# Side-chain replacements in a minibinder against an OsmC family protein

The target was an OsmC family protein from Liquorilactobacillus.

Target sequence: MAYEVRSILKQVGYQVRSQTGEYTVLADEPVRAGGTAAAPNPVQYLLVALNSCLAITAESIAKNHPEIKLEKFEIVTTGKVKRFADKTSKIAAINVHFNLHTVLAPKEVKTFINSVIKYCTIHSSLDPDIQFNFEIEYL

Starting binder: GEEDEEFLEEIPEVYDLFEDGEPTDETYKKWAKTKAFKLVIRRLMKILGGYDEEAFEKYYEKNKKNPVAMFKYLEKKVKKVGEEYKNQ

A model of the two together, with the target as the first chain:
């Protein structure tokens, strides 16, 4: 299956309207960067996609394993952009902090989270040179 | 043009200035001394409409003694325009 996203640059700040299937989203930049602060920027959307993929993968795994009761599952992610002498840039580091409440013991939680990361399409699709740090908080 | 290229080259450093923690008055003052600051102000006035270079230079010269206040005033107006335009 192929996904399609069509994007139109609007004529105000950096507003970009995108359509994918029946969904519409807006992107922008902060005012200090010349945008209008009306929507998240592209880096924020990348982190949203990563967190969404991790959370959906966790639910998909847990659905087939009744012993995994995800009563609270929150992901807090930060990304750091590195800038190079040629004025290009990329995300160089991503820290992912899982906060979850479950009946599983910590060793079982680590196994579960490792599976979530393994089967997360977005994580697997990102540049392997990105420094990923994964942390788990049990509560 | 050349101003657009300079804007693209300078804006990444603005992100660095504001990346760590809550911005302070010193953060804004440091930014106001950079090449990027005037480029951003010019772009904000283009967003608000009615832009021409002579009007921009007069506005900037009049307000540059209080650069943080100038930015915060424009920021409020630009955010309002952005919010109104997102529904169009």
């Amino acid at each position: 299956m192929a996904y399609e996203v069509r994007s139109i640059l609007k004529q105000v700040g950096y507003q970009v309207r995108s359509q994918t299937g029946e969904y519409t989203v807006l992107a922008d930049e902060p005012v200090r960067a010349g945008g209008t602060a009306a929507a998240p920027n592209p880096v924020q959307y990348l982190l949203v996609a990563l967190n969404s993929c991790l959370a959906i993968t966790a639910e998909s795994i847990a659905k087939n394993h009744p012993e995994i009761k995800l009563e609270k599952f929150e992901i807090v992610t930060t990304g750091k952009v590195k800038r190079f002498a040629d004025k290009t840039s990329k995300i160089a580091a991503i820290n992912v902090h899982f906060n979850l409440h479950t009946v599983l013991a910590p060793k079982e939680v680590k196994t579960f989270i490792n599976s979530v990361i393994k089967y997360c399409t977005i994580h697997s699709s990102l540049d392997p040179d990105i420094q990923f740090n994964f942390e788990i908080e049990y509560l | 043009g050349e101003e657009d290229e300079e804007f693209l080259e300078e804006i990444p450093e603005v992100y660095d200035l504001f990346e760590d923690g809550e911005p302070t008055d010193e953060t804004y003052k440091k930014w106001a001394k950079t090449k990027a600051f005037k480029l951003v102000i010019r772009r904000l006035m283009k967003i608000l409409g009615g832009y021409d270079e002579e009007a921009f230079e007069k506005y900037y010269e009049k307000n540059k003694k209080n650069p943080v206040a100038m930015f915060k005033y424009l920021e409020k107006k630009v955010k309002k325009v952005g919010e109104e335009y997102k529904n169009q």

All structures and effects on binding described here were predicted by computer, not measured in the laboratory.

## Trial 1

The replacement E19->K, in the binder's first helix, left the score about level with the starting design. The glutamate had only grazed K80, V81 and R83 on a target strand, and the lysine found no lasting partner there. The backbone hydrogen bond from binder P12 to target R83 also disappeared. Reversing a charge beside two basic residues might seem costly, but the glutamate probably contributed little to begin with. The starting design remained the incumbent.

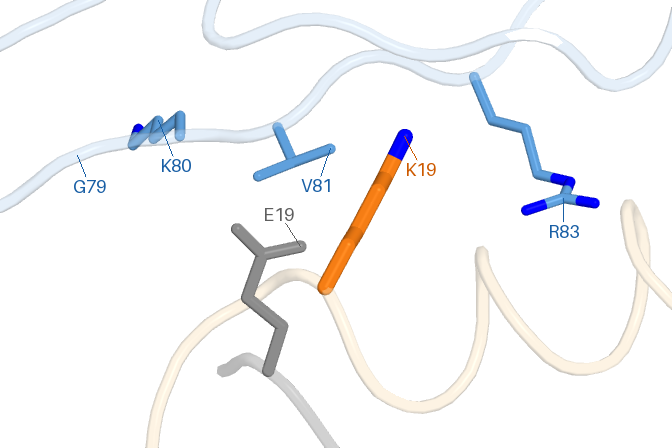
E19->K beside target G79, K80, V81 and R83, with the old side chain in gray, the new one in orange and target residues in blue. Here and below, any dashes link polar atoms that lie close in one sampled model; a bond that most other predictions lack is treated as absent in the text.

## Trial 2

With F7->Y in helix 1, predicted binding was essentially unchanged. The phenylalanine had brushed target Y14, A33 and G34, whereas the tyrosine made no persistent contact. Binder P12 and D16 lost their polar links to target R83, and binder Y15 lost its hydrogen bond to target E29. These contacts do not explain why the score held. The incumbent stayed.

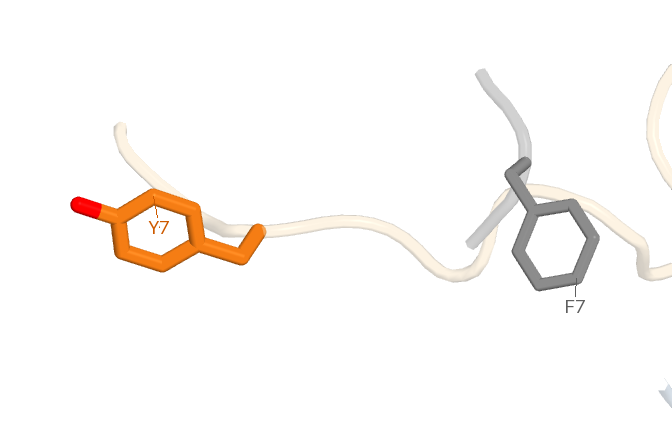
F7->Y with the old binder laid onto the new pose and no target residue near enough to draw.

## Trial 3

F7->W and L8->F, neighbors in helix 1, together made no appreciable difference to the score. Tryptophan gave up the faint contacts of binder F7, and neither side chain at position 8 engaged the target. Larger aromatic rings can bury more surface, but these found nothing to lie against. Neither was kept.

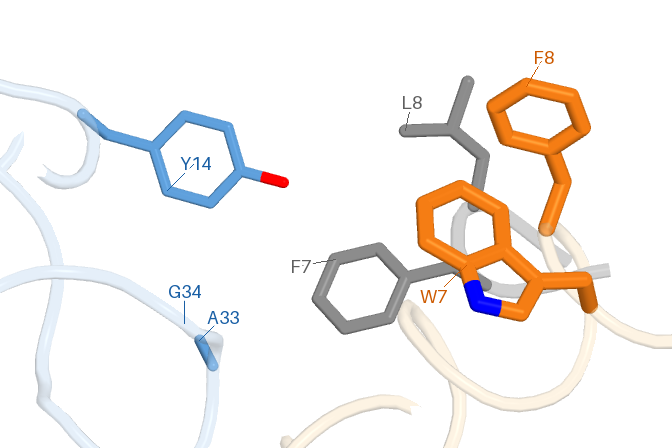
F7->W and L8->F with target Y14, A33 and G34.

## Trial 4

This trial combined I11->L and E19->S in helix 1, L44->R in helix 3 and Y85->K in helix 5, and the modelled interface deteriorated. Binder I11 had rested against target A33, while leucine merely skimmed target R83. Serine made no lasting contact. The arginine still touched target V31, hydrogen-bonded to its backbone and reached target G34. Lysine preserved the tyrosine's backbone bond to target K10 and its contact with target V12.

Elsewhere, binder P12, V14 and Y15 lost interactions with target R83, R32 and E29, respectively. Helix 1 seems to have been seated less well, though no single replacement could be blamed. All four were dropped.

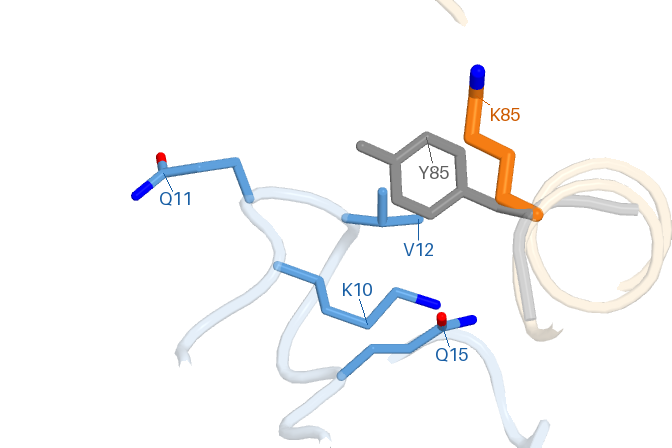
Y85->K near target K10, Q11, V12 and Q15.

## Trial 5

E19->L in helix 1 and E75->D in helix 5 scored on a par with the incumbent. Like lysine and serine before it, leucine at 19 failed to engage the target strand. The shorter aspartate at 75 still lay against target V31, so that contact did not require glutamate's full reach. Binder K86 lost its backbone hydrogen bond to target R17 without evident cost. The pair was not retained.

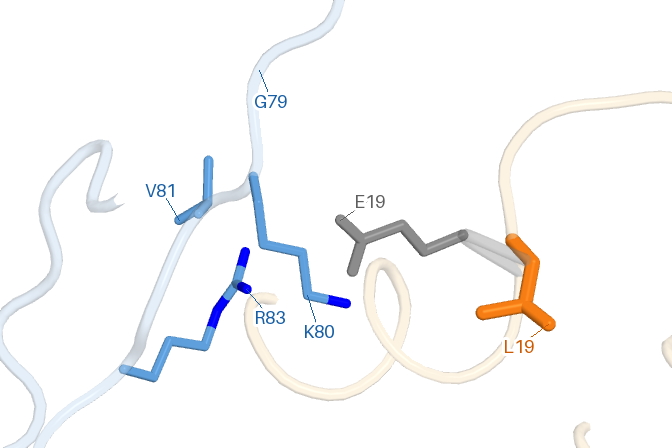
E19->L alongside target G79, K80, V81 and R83.

## Trial 6

Predicted binding was weaker with D16->E in helix 1 and L44->R in helix 3. Binder D16 had leaned against target R83 and formed a salt bridge with it. The longer glutamate did neither, although binder E19 picked up a bridge to that arginine. At 44, leucine's nonpolar contact with target V31 gave way to a backbone hydrogen bond.

Binder P12, V14 and Y15 lost the same interactions as in trial 4. Since both trials included L44->R, a long, charged side chain may fit poorly against this valine, but it was never tested alone. The incumbent stood.

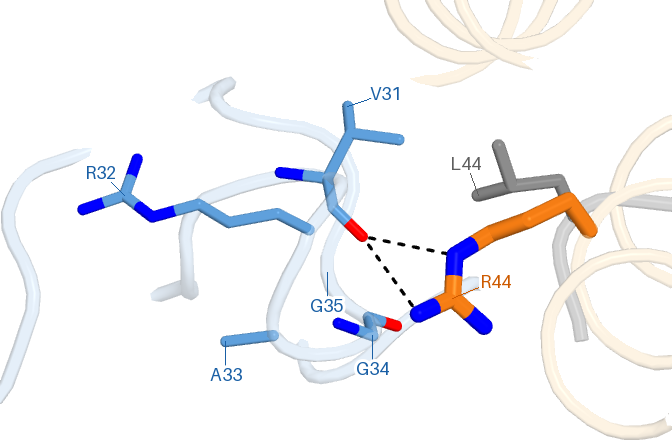
L44->R beside target V31, R32, A33, G34 and G35.

## Trial 7

E19->Q in helix 1 and W31->F in helix 2 gave a design that was superior by the score. Where glutamate had hovered at the target strand, glutamine settled against V81 and hydrogen-bonded to its backbone. An amide can donate a hydrogen bond as well as accept one, which a charged carboxylate cannot, and its length may have suited the gap in a way the other residues tried did not. Phenylalanine maintained the tryptophan's contact with target R32.

The new bond was a plausible source of the gain, but the two replacements were not separated. Both entered the new incumbent.

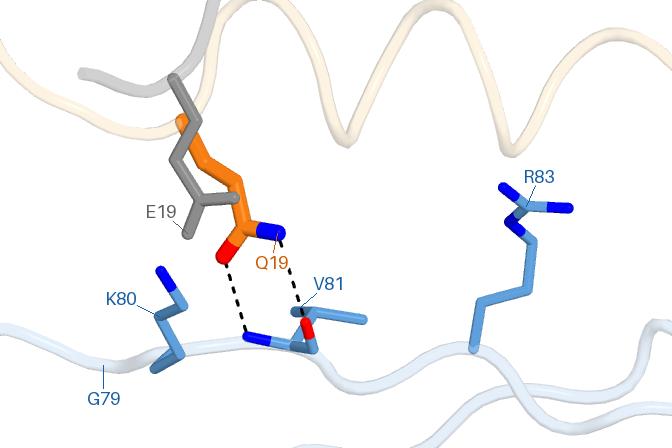
E19->Q next to target G79, K80, V81 and R83.

## Trial 8

The design carrying F18->Y in helix 1 and V40->T in helix 3 was inferior by the score. Both original side chains had pressed against target R32. Tyrosine left it and just reached target N41, while threonine only brushed target V31, R32 and G34. Binder R43 gained contacts with target G13, Y14 and G34, but binder E9, I11 and P12 lost theirs with target K87, A33 and R83.

Each replacement added a hydroxyl, which is costly to bury without a partner. That may have loosened the nonpolar cradle around the target arginine. Both were discarded.

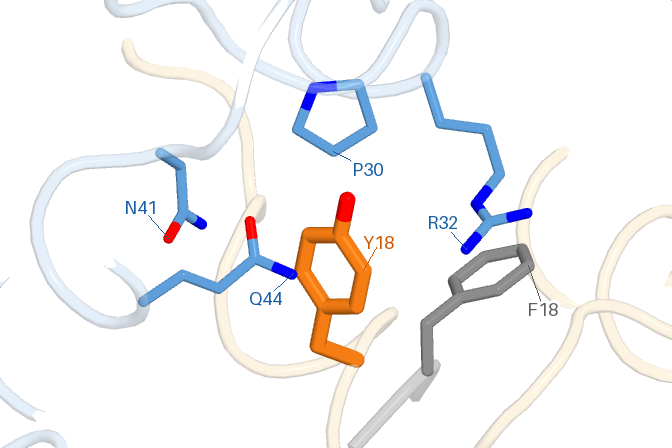
F18->Y with target P30, R32, N41 and Q44.

## Trial 9

Introducing E13->Y and Y15->W into helix 1 left the modelled interface about as good as before. At 13, a glancing contact with target R83 became a hydrogen bond to target K87. At 15, tryptophan lay across target E29, P30 and A33 but lacked the tyrosine's hydrogen bond to E29. Gains and losses may have cancelled, and the incumbent was unchanged.

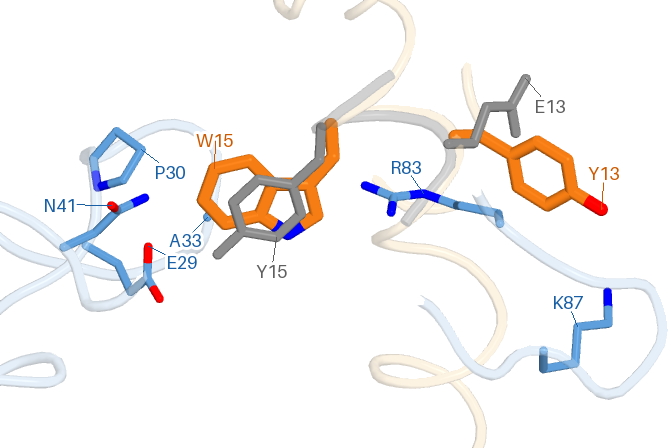
Y15->W and E13->Y among target E29, P30, A33, N41, R83 and K87.

## Trial 10

With K29->E in helix 2, A55->K in helix 4, and K79->R and Y85->T in helix 5, the modelled interface improved. Binder positions 29 and 55 had no sustained contact with the target before or after. Arginine at 79 kept the lysine's contact with target A37 but not with target V31. Threonine at 85 retained the backbone bond to target K10 and the contact with target V12, and added a hydrogen bond to target Q15. Meanwhile, binder G82 lost its backbone bond to that glutamine, and binder K86 left target L26.

Threonine offers a methyl group and a hydroxyl close to the helix, a plausible match for an adjacent valine and glutamine. Its own share of the gain was unknown, and all four replacements were carried forward.

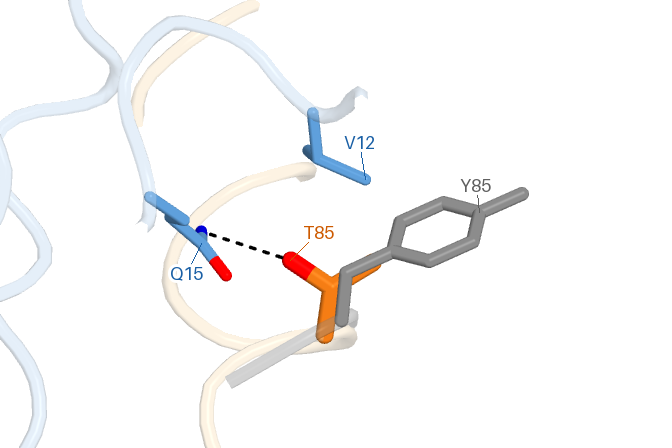
Y85->T beside target V12 and Q15.

## Trial 11

L8->A alone, in helix 1, made predicted binding stronger. Neither leucine nor alanine held a contact with the target, so the contacts offer no explanation. Alanine favors helices, and its small size may have helped this segment settle, but that is conjecture. This design became the incumbent.

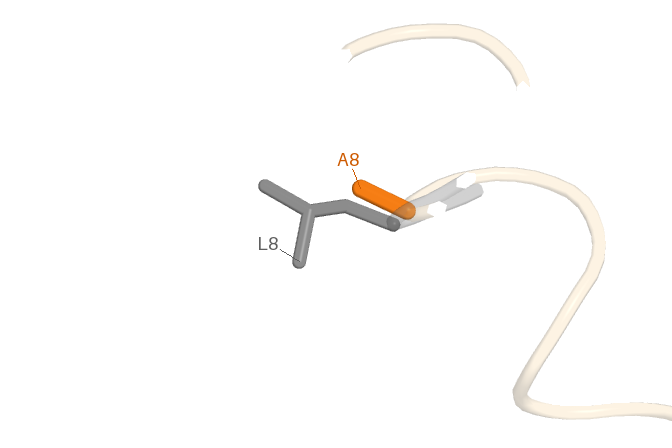
L8->A, with no target residue close enough to be shown.

## Trial 12

E75->D, now tried on its own in helix 5, left the score virtually where it was. Both acidic side chains touched target V31. In agreement with trial 5, removing a methylene group here seemed to matter little. The incumbent kept its glutamate.

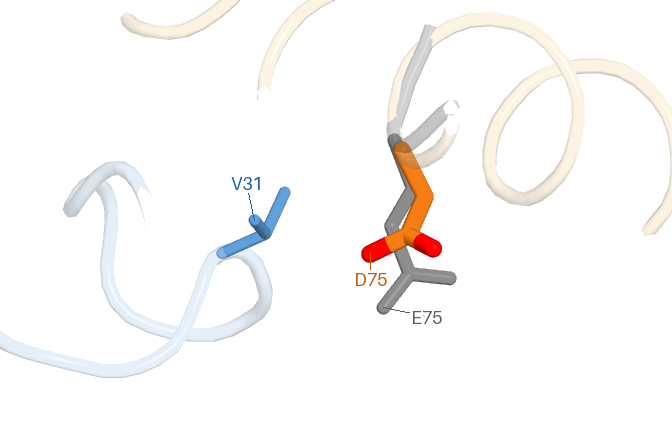
E75->D against target V31.

## Trial 13

Predicted binding became much weaker with E9->G and E13->D in helix 1, F31->M in helix 2 and K86->F in helix 5. Glycine gave up a slight contact with target K87, while aspartate gained a salt bridge to target R83. Methionine scarcely reached target R32, on which the phenylalanine ring had rested. At 86, the backbone bond to target R17 was exchanged for contacts with target L26 and A38. Binder P12 also parted from target R83, and binder V40 from target R32.

Poorer enclosure of target R32 and a helix-destabilizing glycine were both plausible causes, which this trial could not distinguish. The set was rejected.

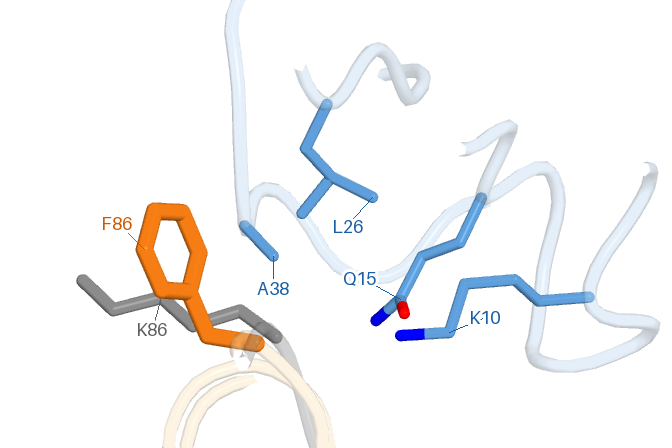
K86->F near target K10, Q15, L26 and A38.

## Trial 14

Pairing E13->V in helix 1 with R43->H in helix 3 proved inferior to the incumbent by the score. Position 13 stayed at the fringe of target R83. Binder R43 had hydrogen-bonded to target Y14, but the shorter histidine only grazed it. A new salt bridge from binder E9 to target K87 and a contact from binder Y15 to target P30 did not compensate. Lost reach at 43 was a likely cause, although valine's low helix propensity could also have contributed. Neither was adopted.

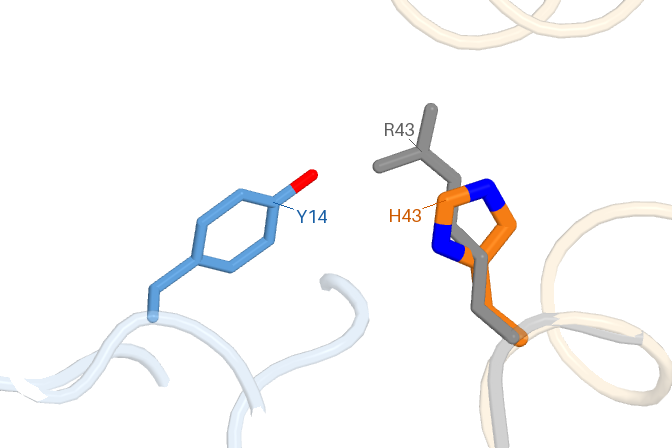
R43->H beside target Y14.

## Trial 15

The modelled interface deteriorated under D16->S in helix 1 and V78->A in helix 5. Serine could not form the salt bridge to target R83 and only skimmed target V81. Alanine still met target V31 but fell short of target T36. Binder Q19 also lost its snug fit against target V81, while binder F7 and E9 gained contacts with target Y14 and R83. Either shortened side chain could have been responsible, and the incumbent stayed.

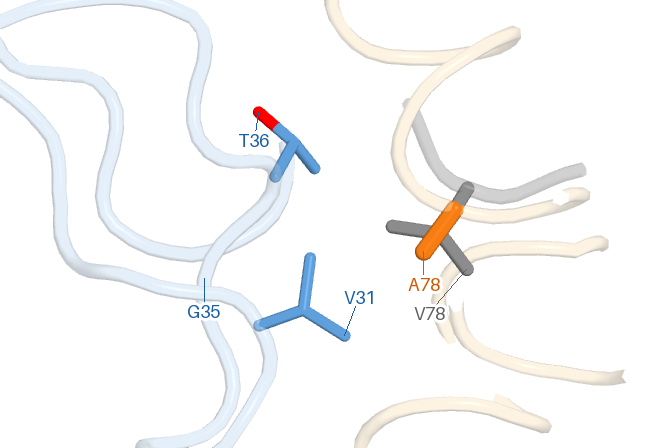
V78->A with target V31, G35 and T36.

## Trial 16

F7->Y in helix 1 and F31->Y in helix 2 yielded weaker predicted binding. Tyrosine at 7 again shed the light contacts with target Y14 and A33. Tyrosine at 31 stayed against target R32 and even added a hydrogen bond to its backbone.

Because F7->Y had been neutral in trial 2, albeit in an earlier design, suspicion fell mainly on position 31. The new bond may not have repaid the cost of stripping water from the hydroxyl. Both phenylalanines were retained.

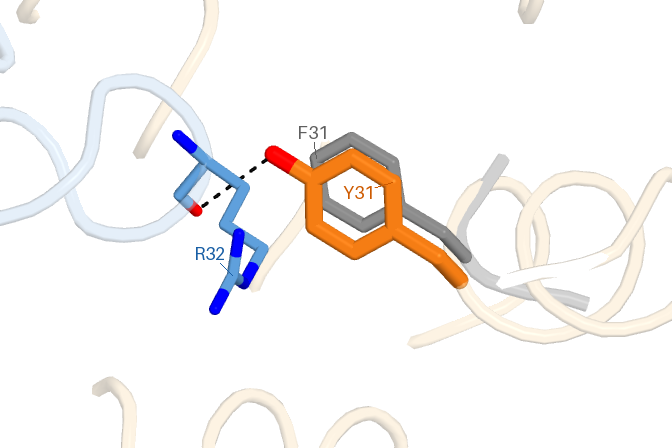
F31->Y against target R32.

## Trial 17

I11->L in helix 1, V40->L and R43->W in helix 3, and E75->D in helix 5 produced a design that was far inferior by the score. Leucine at 11 lost target A33, as in trial 4. Positions 40 and 75 kept their contacts with target R32 and V31, respectively. Tryptophan traded the arginine's bond to target Y14 for contact with target G34 and a bond to its backbone. Binder V14 left target R32, and binder Y15 moved from target E29 and A33 to target R83.

Since E75->D had been harmless alone, the other replacements probably disturbed the seating of helix 1. None was kept.

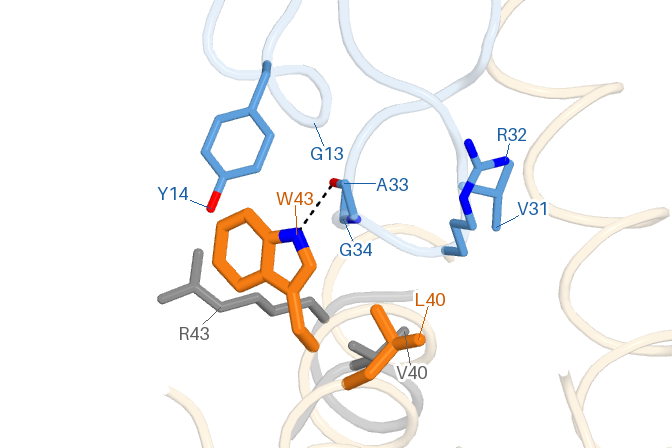
V40->L and R43->W amid target G13, Y14, V31, R32, A33 and G34.

## What the predictions favor for this target

The best design was the incumbent from trial 11, which was far superior to the start by the score and had a confidently predicted interface. It carried L8->A, E19->Q, K29->E, W31->F, A55->K, K79->R and Y85->T.

Final binder: GEEDEEFAEEIPEVYDLFQDGEPTDETYEKFAKTKAFKLVIRRLMKILGGYDEEKFEKYYEKNKKNPVAMFKYLEKKVRKVGEETKNQ

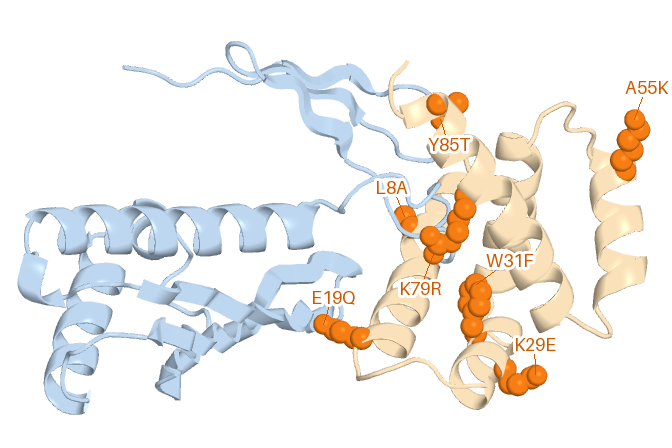
The final complex, with the target in pale blue, the binder in pale orange and side chains differing from the start as orange spheres.

The predictions favored a largely nonpolar grip on the target loop bearing V31, R32 and A33. Binder V14, F18, F31, V40 and F71 surrounded target R32, while L44, F71, V78 and either acid at 75 met target V31. Binder I11 and Y15 covered target A33, and I47 lay against target G13 and T36.

Around this core, the favored binder offered well-placed polar groups: D16 and D20 for target R83 and K80, Q19 for the backbone of target V81, Y15 for target E29, R43 for target Y14 and T85 for target Q15. Backbone hydrogen bonds tied the binder's C-terminal end to target K10 and R17. Alanine at binder position 8 was preferred to leucine despite making no lasting contact.

The predictions argued against hydroxyl-bearing replacements around target R32, methionine at binder position 31, arginine at 44, leucine at 11, a smaller side chain at 78, and giving up D16 or R43. All were tested alongside other replacements, so each warning is an inference. Several inferior designs gained hydrogen bonds or salt bridges, which suggests that preserving the fit around the target loop mattered more than adding polar contacts.